# Antibody Fv variants against a bacterial Ig-like domain-containing protein

The starting design is an antibody Fv that sits across strands and connecting loops of its target, a bacterial Ig-like domain-containing protein. All structures and binding effects here are computed predictions, not laboratory measurements.

Target sequence: MASCKVYVNVMAEFTKDGRLLPRSFIWKDGQVYEIQRVTDVRRAASLKAGGVGIRYTCIVNGRESHLFYEDNNMWFVEER

Starting design: VH: EVTLKESGPALVKPTQTLTLTCTFSGFWEDSEFYTAGWIRQPPGKALEWLANINDNDSKDYNPSLKNRLTISKDTSKNQVVLTMTNMDPVDTATYYCARSSLGEGLVWGQGTMVTVSS VL: DIQMTQSPSSLSASVGDRVTITCLASEDIIIVLAWYQQKPGKAPKLLIYAASDLESGVPSRFSGSGSGTDYTLTISSLQPEDFATYYCQQGIKKHRTFGGGTKVEIK

Structure prediction before any mutation:
């Protein structure tokens, strides 16, 4: 099964204590999806799409999703 | 490949209730959210959004039609159902379902034509 | 409710022409805008999301731009397969709304 990097527009918060937290993103259906919370942040390879960055484990509509952040300030998700 | 199939009557009489079912197939069963919904298009006219439902059962309706619309899902059957009451000839349209998820992107059904006439 | 005003409602063009379609939102939609192509008898096909992001498989002659309330779809060199109706759609609010459509016809 082939998968690819899909770059997405993310609204993010830079907190006063130095964290970068994604808060919402725009998806292909032309809608904004709110990130209810971030449960994990780690350096990771995208196992399906390749590339290395910071993986954010996010809760969206009560479900776990992964957003990847790259050093060039770009964000992507994996599409199958 | 994810596919969506709309099913329901092709002909409905005025005042009757329309029930349309969208059946999904070909998606992966892993932990991810989706949004599904209905859009209609009268012949030769613009697209009109009707309703959405999230997999967490949150629902949104077109406010001009809200009193006539009910959207629901049956997760065990991979179905989303739209009910529209008090049909009128002006509701004659092609009705599309669409599903959006991070893993599968945005997919539309091929649409089903519903004619409302005596 | 956010109203989307799309212009022109129709246009005639020749193969090779540059075509520009605009969409005006009644309030700021902060690039939460999609463009769809629709051919007769077919479901809409996503071209562009987030105002400027090209969907996979969409030719590079399609581009989107804009911010705030003003958005544009451009076809840099019209091809025979591009004669269709184009719709914009905002999704910043739960109440999604579409533009009225722009029919692109052969001259």
């Amino acid at each position: 099964m082939a998968s690819c990097k899909v770059y997405v527009n993310v609204m993010a918060e830079f907190t006063k204590d130095g964290r970068l937290l994604p808060r919402s993103f725009i998806w292909k259906d032309g809608q904004v999806y709110e990130i209810q919370r971030v449960t994990d942040v780690r350096r990771a390879a995208s196992l399906k799409a390749g590339g290395v960055g910071i993986r954010y484990t996010c809760i969206v509509n009560g479900r776990e999703s992964h957003l990847f952040y790259e050093d060039n300030n770009m964000w992507f998700v994996e599409e199958r | 490949e994810v596919t969506l199939k709309e099913s329901g009557p092709a002909l409905v009489k005025p005042t009757q209730t329309l029930t349309l079912t969208c059946t999904f197939s070909g998606f992966w069963e892993d932990s991810e959210f989706y949004t599904a919904g209905w859009i209609r298009q009268p012949p030769g006219k613009a697209l009109e959004w009707l309703a959405n439902i999230n997999d967490n059962d949150s629902k949104d309706y077109n406010p001009s039609l809200k009193n006539r619309l009910t959207i629901s899902k049956d997760t065990s059957k991979n179905q989303v159902v739209l009910t529209m009451t008090n049909m009128d000839p002006v509701d004659t349209a092609t009705y599309y379902c669409a599903r959006s998820s991070l893993g599968e992107g945005l997919v539309w059904g091929q649409g089903t034509m519903v004619t409302v006439s005596s | 409710d956010i109203q989307m005003t799309q212009s022109p409602s129709s246009l005639s063009a020749s193969v090779g022409d540059r075509v520009t379609i605009t969409c005006l939102a009644s309030e700021d939609i902060i690039i939460v805008l999609a463009w769809y192509q629709q051919k007769p008898g077919k479901a809409p096909k996503l071209l562009i999301y987030a105002a400027s992001d090209l969907e996979s498989g969409v030719p590079s002659r399609f581009s989107g731009s804009g911010s705030g309330t003003d958005y544009t779809l451009t076809i840099s060199s019209l091809q025979p397969e591009d004669f269709a109706t184009y719709y914009c759609q905002q999704g910043i609010k739960k109440h999604r709304t579409f533009g009225g459509g722009t029919k692109v016809e052969i001259k």

Numbering is sequential along each chain. Both antibody chains meet the target stretch from Phe25 to Tyr33, which turns at Lys28 and Asp29. The heavy-chain CDR-H3 loop lies against target Phe25, Trp27 and the turn, and also reaches the terminal Arg80. CDR-H1 and CDR-H2 cover target Tyr33, Val60, Asn61 and Arg63, while light-chain residues meet target Ile26, Lys28, Gly30 and Gln31.

Each mutant is built on and compared with the baseline, the best design so far.

## 1. Heavy-chain Asn56 to His

Changing heavy-chain Asn56 to His leaves computed binding about the same. This CDR-H2 position shifts its packing from target Asn61 to Gly62 and Arg63, while hydrogen bonds to target Tyr33 and Trp27 disappear elsewhere. The baseline keeps Asn.

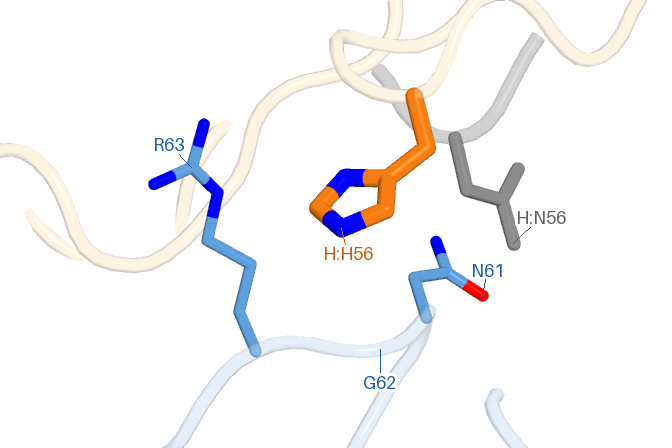
Heavy-chain Asn56 to His, with the old side chain in gray, the new one in orange, and target Asn61, Gly62 and Arg63 in blue. Each close-up shows one of several predicted models, with close polar atoms joined by dashes; the discussion ignores those that don't recur across predictions.

## 2. Light-chain Asp53 to Gly and Arg96 to Ser

Together, light-chain Asp53 to Gly and Arg96 to Ser are predicted to diminish binding sharply. In the baseline, the Asp only grazes target Tyr7 and Asn9, and the Arg rests against target Gln31. The mutant cannot be placed reliably on the target, and neither mutation can be blamed alone.

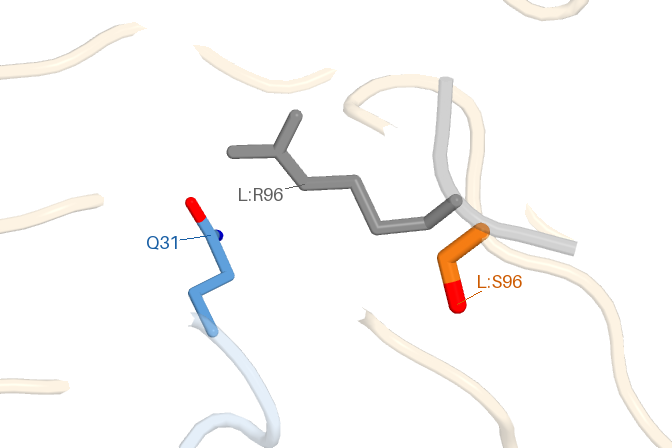
Light-chain Arg96 to Ser, with target Gln31.

## 3. Heavy-chain Ser31 to Gln

For heavy-chain Ser31 to Gln, the predicted effect is neutral. The longer CDR-H1 side chain turns a faint contact with target Arg63 into a hydrogen bond, but heavy-chain Glu32 loses its salt bridge to target Arg80. The two changes may offset each other.

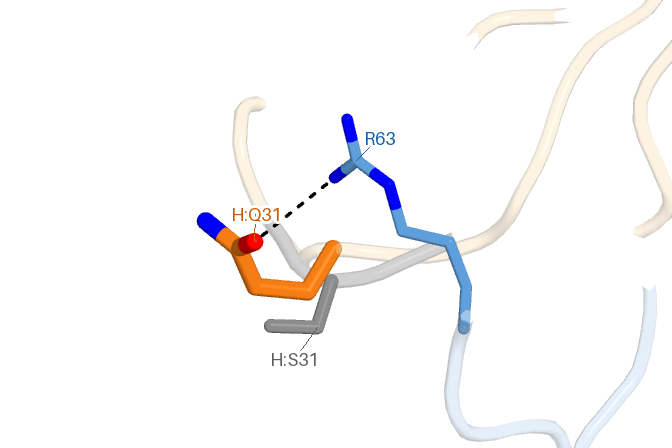
Heavy-chain Ser31 to Gln, with target Arg63.

## 4. Heavy-chain Ser31 to Ala

With heavy-chain Ser31 to Ala, computed binding holds steady. Ala brushes target Arg63 much as Ser does, suggesting that the hydroxyl matters little. The bridge from heavy-chain Glu32 to target Arg80 is again lost, now with no new bond in exchange, so it too seems dispensable. Ser stays in the baseline.

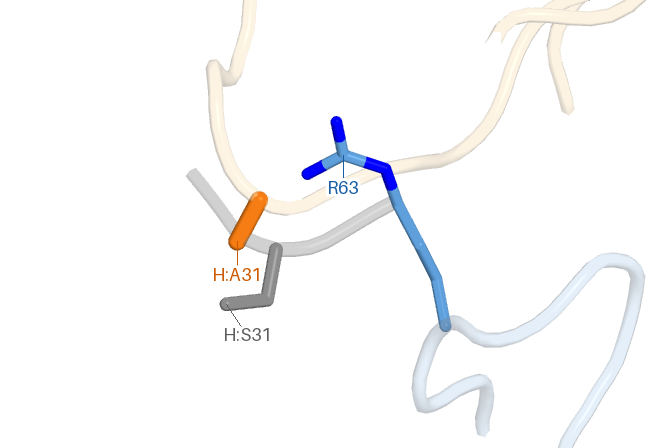
Heavy-chain Ser31 to Ala, with target Arg63.

## 5. Light-chain Ile30 to Ser

Light-chain Ile30 to Ser is predicted to boost binding, and this mutant becomes the baseline. Either residue makes only marginal contact with target Ile26, and neighboring light-chain Ile31 stops packing against target Asn9. The contacts do not explain the gain, though a small polar residue may suit this edge of CDR-L1.

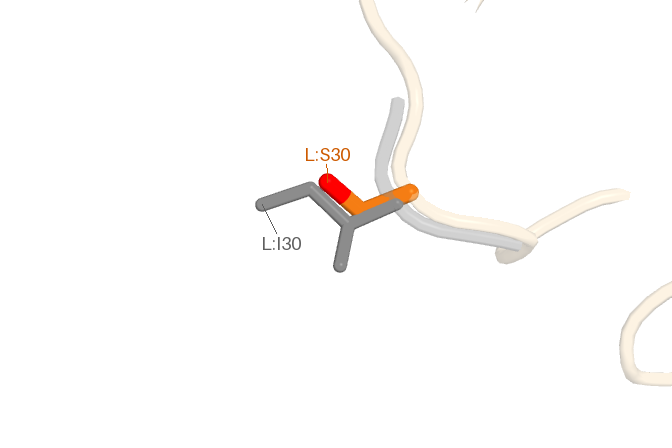
Light-chain Ile30 to Ser, with no target residue near enough to draw.

## 6. Light-chain Tyr49 to Leu

When light-chain Tyr49 changes to Leu, computed binding goes down steeply. This framework Tyr lies against target Lys28, whereas Leu also touches Ile26 and Trp27. New hydrogen bonds appear elsewhere, but light-chain Ile31 and Ala50 lose their packing with target Ile26, as does light-chain Leu46 with target Lys28. The flat aromatic ring may support a fit that branched Leu disturbs.

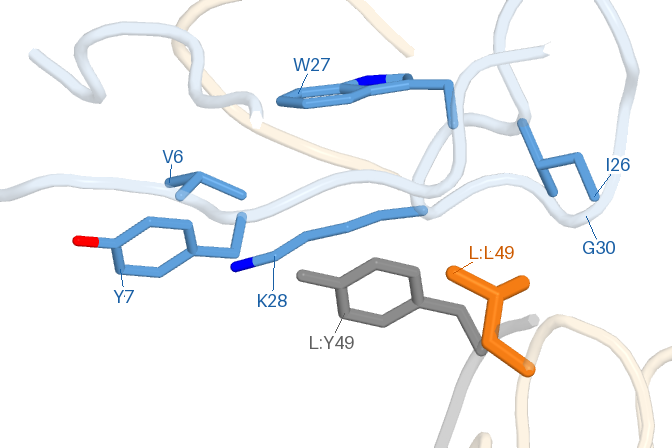
Light-chain Tyr49 to Leu, with target residues including Ile26, Trp27 and Lys28.

## 7. Light-chain Gln89 to Ser

The predicted effect of light-chain Gln89 to Ser is negative. In the baseline, this CDR-L3 Gln hydrogen-bonds to the backbone of target Asp29. Ser keeps no consistent contact, probably because it is too short to reach the turn. New hydrogen bonds to target Arg63 and Asn9 elsewhere do not make up the difference.

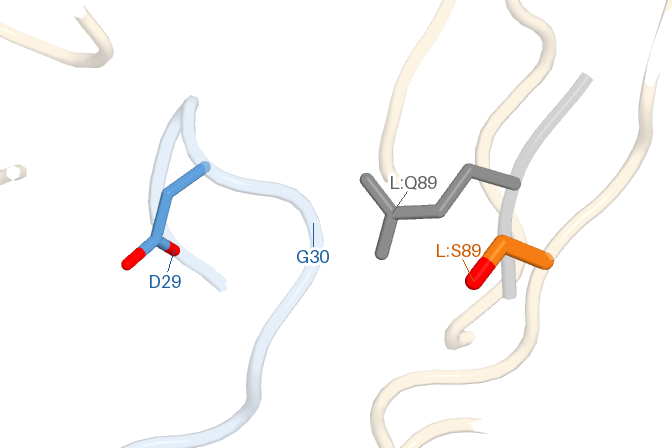
Light-chain Gln89 to Ser, with target Asp29 and Gly30.

## 8. Heavy-chain Glu104 to Arg

Heavy-chain Glu104 to Arg has little predicted effect on binding. The CDR-H3 salt bridge to target Arg80 gives way to packing between like charges, and heavy-chain Glu32 loses its bridge too. Light-chain contacts gained with target Asn9 and Gln31 may compensate, or charge pairing at the target's terminus may simply count for little. The baseline retains Glu.

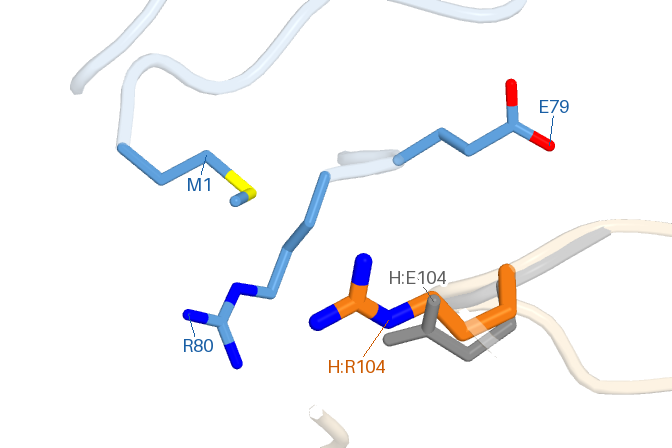
Heavy-chain Glu104 to Arg, with target Met1, Glu79 and Arg80.

## 9. Light-chain Tyr49 to Glu

Light-chain Tyr49 to Glu is predicted to diminish binding greatly. Glu could in principle pair with target Lys28, which the Tyr rests against, yet no dependable bound arrangement emerges. Taken with the Leu mutant, this suggests that neither opposite charge nor hydrophobicity alone replaces the ring.

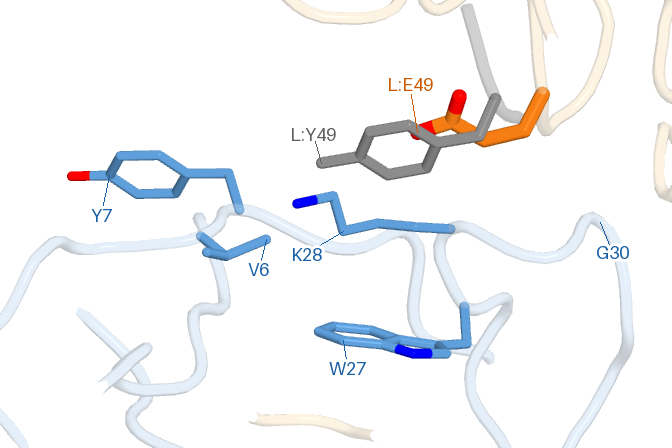
Light-chain Tyr49 to Glu, with target residues including Tyr7, Trp27 and Lys28.

## 10. Light-chain Gly91 to Ser

For light-chain Gly91 to Ser, the predicted effect is strongly negative. The CDR-L3 Gly forms a backbone-to-backbone hydrogen bond with target Gly30, whereas the mutant's placement is too uncertain to assign contacts. Such a close approach may leave no room for a side chain, or may require a backbone shape that favors Gly.

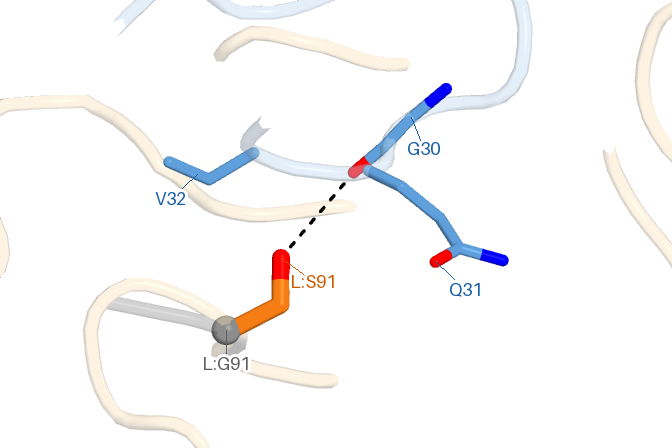
Light-chain Gly91 to Ser, with the old binder overlaid on the new pose beside target Gly30, Gln31 and Val32.

## 11. Heavy-chain Ser101 to Val

With heavy-chain Ser101 to Val, computed binding goes down markedly. The backbone hydrogen bond to target Trp27 survives, and heavy-chain Asn54 and Leu102 gain packing with target Asn61 and Val77, respectively. These contacts do not account for the drop. A side chain that branches next to the backbone may strain CDR-H3.

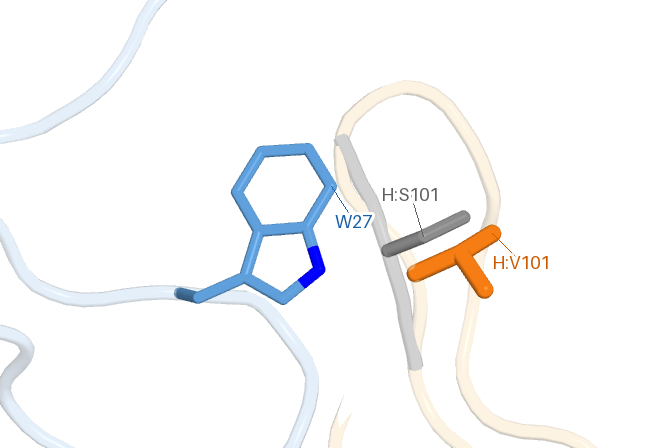
Heavy-chain Ser101 to Val, with target Trp27.

## 12. Light-chain Arg96 to Leu

Light-chain Arg96 to Leu has a positive predicted effect and joins the baseline. Leu gives up the Arg's hydrogen bond to target Gln31 but still packs there. Meanwhile, light-chain Gln89 gains a hydrogen bond to the backbone of target Gly30, and light-chain Asp53 gains one to target Asn9. A compact nonpolar side chain with enough bulk to pack may help CDR-L3 settle against the turn.

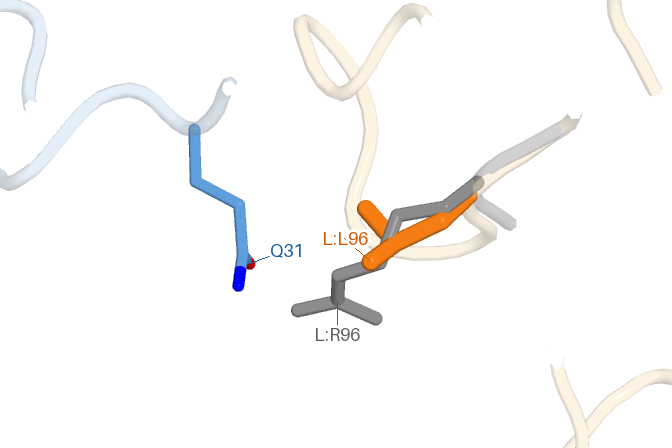
Light-chain Arg96 to Leu, with target Gln31.

## 13. Heavy-chain Ser101 to Ile

Heavy-chain Ser101 to Ile is predicted to diminish binding severely. Ile keeps the backbone bond to target Trp27 and adds packing against Arg80. However, heavy-chain Gly105 loses its backbone hydrogen bond to target Glu79, and heavy-chain Leu106 comes off target Lys28. As with Val, a branched hydrophobic residue seems a poor match for this loop.

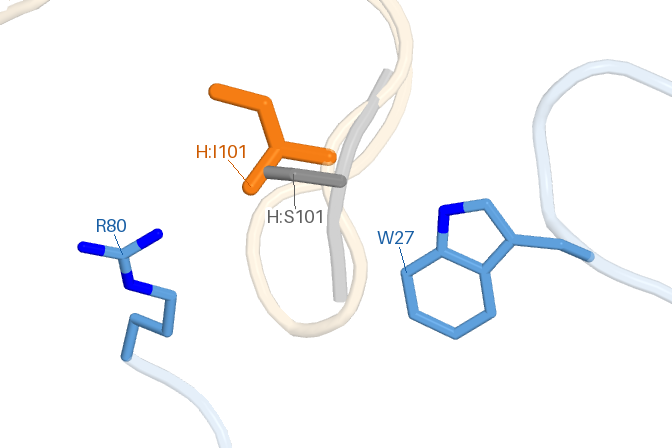
Heavy-chain Ser101 to Ile, with target Trp27 and Arg80.

## 14. Heavy-chain Thr35 to Arg

On changing heavy-chain Thr35 to Arg, computed binding goes down. Thr hydrogen-bonds to target Tyr33, while Arg packs against that ring and both packs and bonds with target Gln31. Other heavy-chain hydrogen bonds form, and light-chain Asp53 loses its bond to target Asn9. The short hydroxyl link appears to suit this site better than the rearranged network.

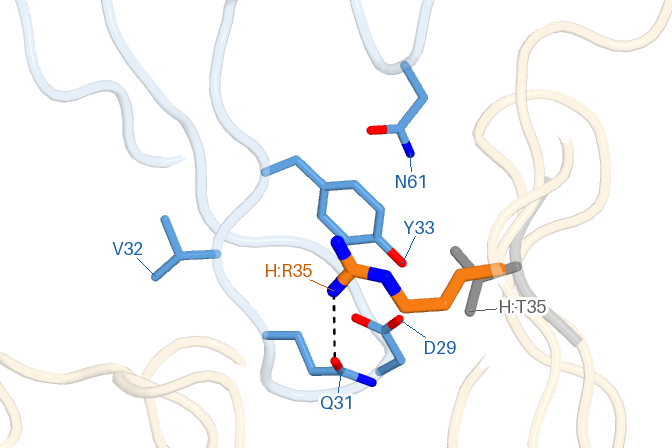
Heavy-chain Thr35 to Arg, with target residues including Gln31, Tyr33 and Asn61.

## 15. Light-chain Asp53 to Thr

Light-chain Asp53 to Thr leaves predicted binding essentially unchanged. The CDR-L2 hydrogen bond to target Asn9 fades to a glancing contact, and heavy-chain Asp55 stops packing against target Arg63. Neither interaction seems essential. The baseline stays as it is.

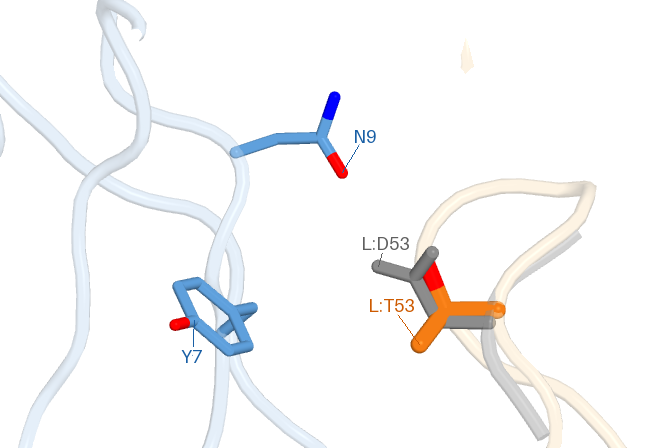
Light-chain Asp53 to Thr, with target Tyr7 and Asn9.

## 16. Heavy-chain Asn54 to Asp and light-chain Gly91 to Leu

Combining heavy-chain Asn54 to Asp with light-chain Gly91 to Leu has a large negative predicted effect. In the baseline, the Asn lies against target Asn61 and the Gly bonds to the backbone of target Gly30. The mutant yields no trustworthy complex. Crowding at light-chain position 91 would agree with the earlier Ser result, but the Asp may also contribute.

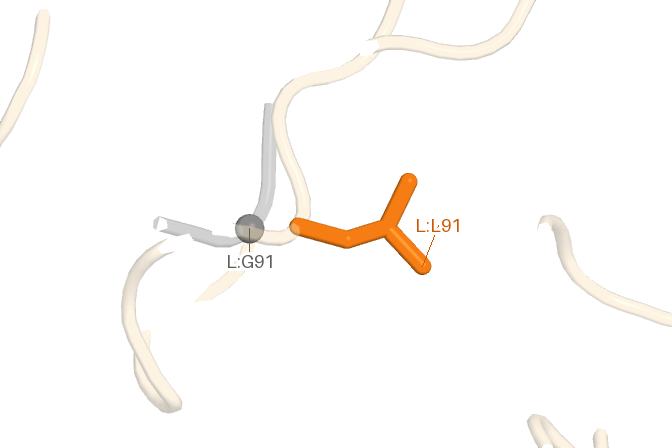
Light-chain Gly91 to Leu, with the old binder overlaid on the new pose and no target residue near enough to draw.

## 17. Heavy-chain Ser31 to Lys and Thr35 to Leu

With heavy-chain Ser31 to Lys and Thr35 to Leu, computed binding goes far down. Lys, like Ser, only skims target Arg63 and Glu64. Leu replaces the hydrogen bond to target Tyr33 with packing. Elsewhere, heavy-chain Leu106 leaves target Lys28, and light-chain Gly91 gains a backbone bond to target Val32. Losing Thr is a plausible cause, given the Arg result, but the pair is not separated.

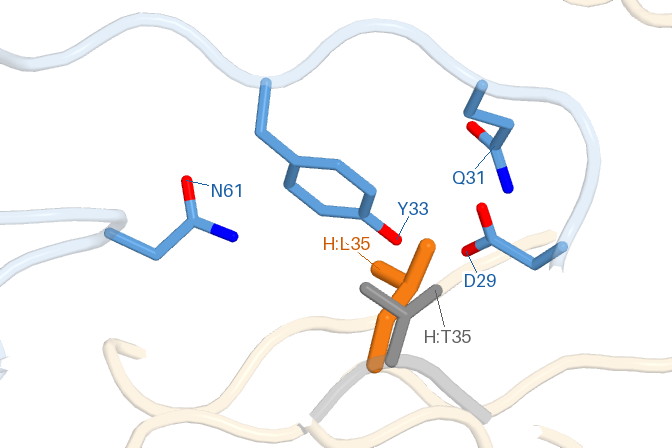
Heavy-chain Thr35 to Leu, with target Asp29, Gln31, Tyr33 and Asn61.

## 18. Heavy-chain Asn54 to Gln and light-chain Asp53 to Ser

Heavy-chain Asn54 to Gln and light-chain Asp53 to Ser are jointly predicted to boost binding, and both are kept. Gln hydrogen-bonds to target Asn61 where Asn only packs, perhaps because its amide reaches farther. Ser gives up the Asp's hydrogen bond to target Asn9, a loss also tolerated with Thr. Neither mutation is tested alone, so the gain belongs to the pair.

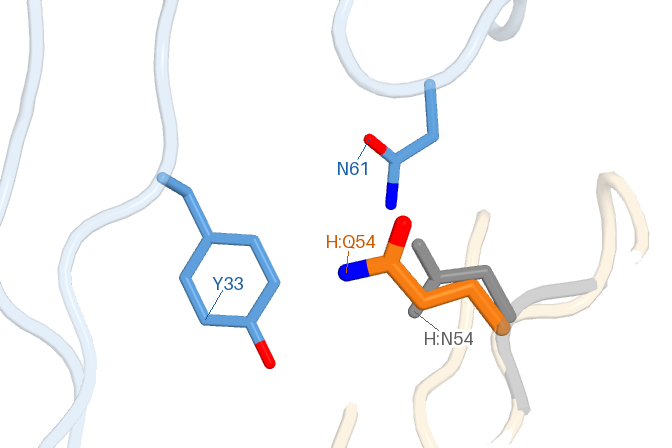
Heavy-chain Asn54 to Gln, with target Tyr33 and Asn61.

## The final design

Mutant 18 is the best overall, with a confidently modelled interface and far better predicted binding than the start. It carries heavy-chain Asn54 to Gln, plus light-chain Ile30 to Ser, Asp53 to Ser and Arg96 to Leu.

Final design: VH: EVTLKESGPALVKPTQTLTLTCTFSGFWEDSEFYTAGWIRQPPGKALEWLANIQDNDSKDYNPSLKNRLTISKDTSKNQVVLTMTNMDPVDTATYYCARSSLGEGLVWGQGTMVTVSS VL: DIQMTQSPSSLSASVGDRVTITCLASEDISIVLAWYQQKPGKAPKLLIYAASSLESGVPSRFSGSGSGTDYTLTISSLQPEDFATYYCQQGIKKHLTFGGGTKVEIK

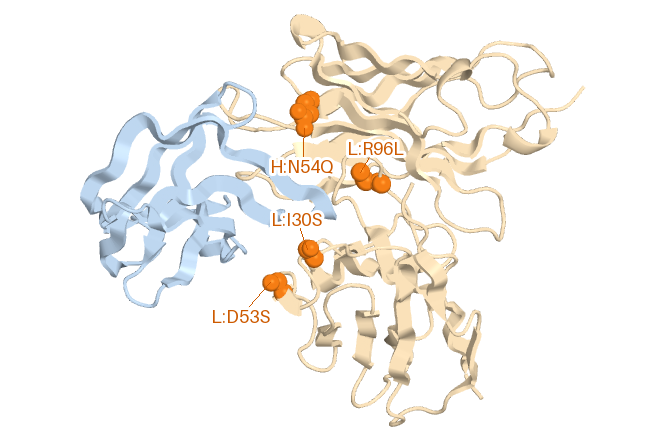
The final complex, with the target in pale blue, the binder in pale orange and side chains that differ from the start as orange spheres.

## What this target wants from a binder

The predictions favor a close fit around target Trp27 to Tyr33. That means aromatic light-chain Tyr49 against target Lys28, light-chain Gln89 long enough to bond to the turn's backbone, light-chain Gly91 against target Gly30, and nonpolar light-chain Leu96 beside target Gln31. Small hydroxyl-bearing residues are preferred at heavy-chain Thr35, which bonds to target Tyr33, and heavy-chain Ser101, whose backbone meets target Trp27.

Around the rim, the predictions favor neutral polar residues: light-chain Ser30, and heavy-chain Gln54 paired with light-chain Ser53. Heavy-chain positions 31, 56 and 104 tolerate the single mutations tried, without gain.

For predicted binding, the changes to avoid are removing the light-chain Tyr49 ring, shortening light-chain Gln89, adding a side chain at light-chain Gly91, enlarging heavy-chain Thr35 and placing a branched hydrophobic residue at heavy-chain Ser101, even when new contacts appear elsewhere.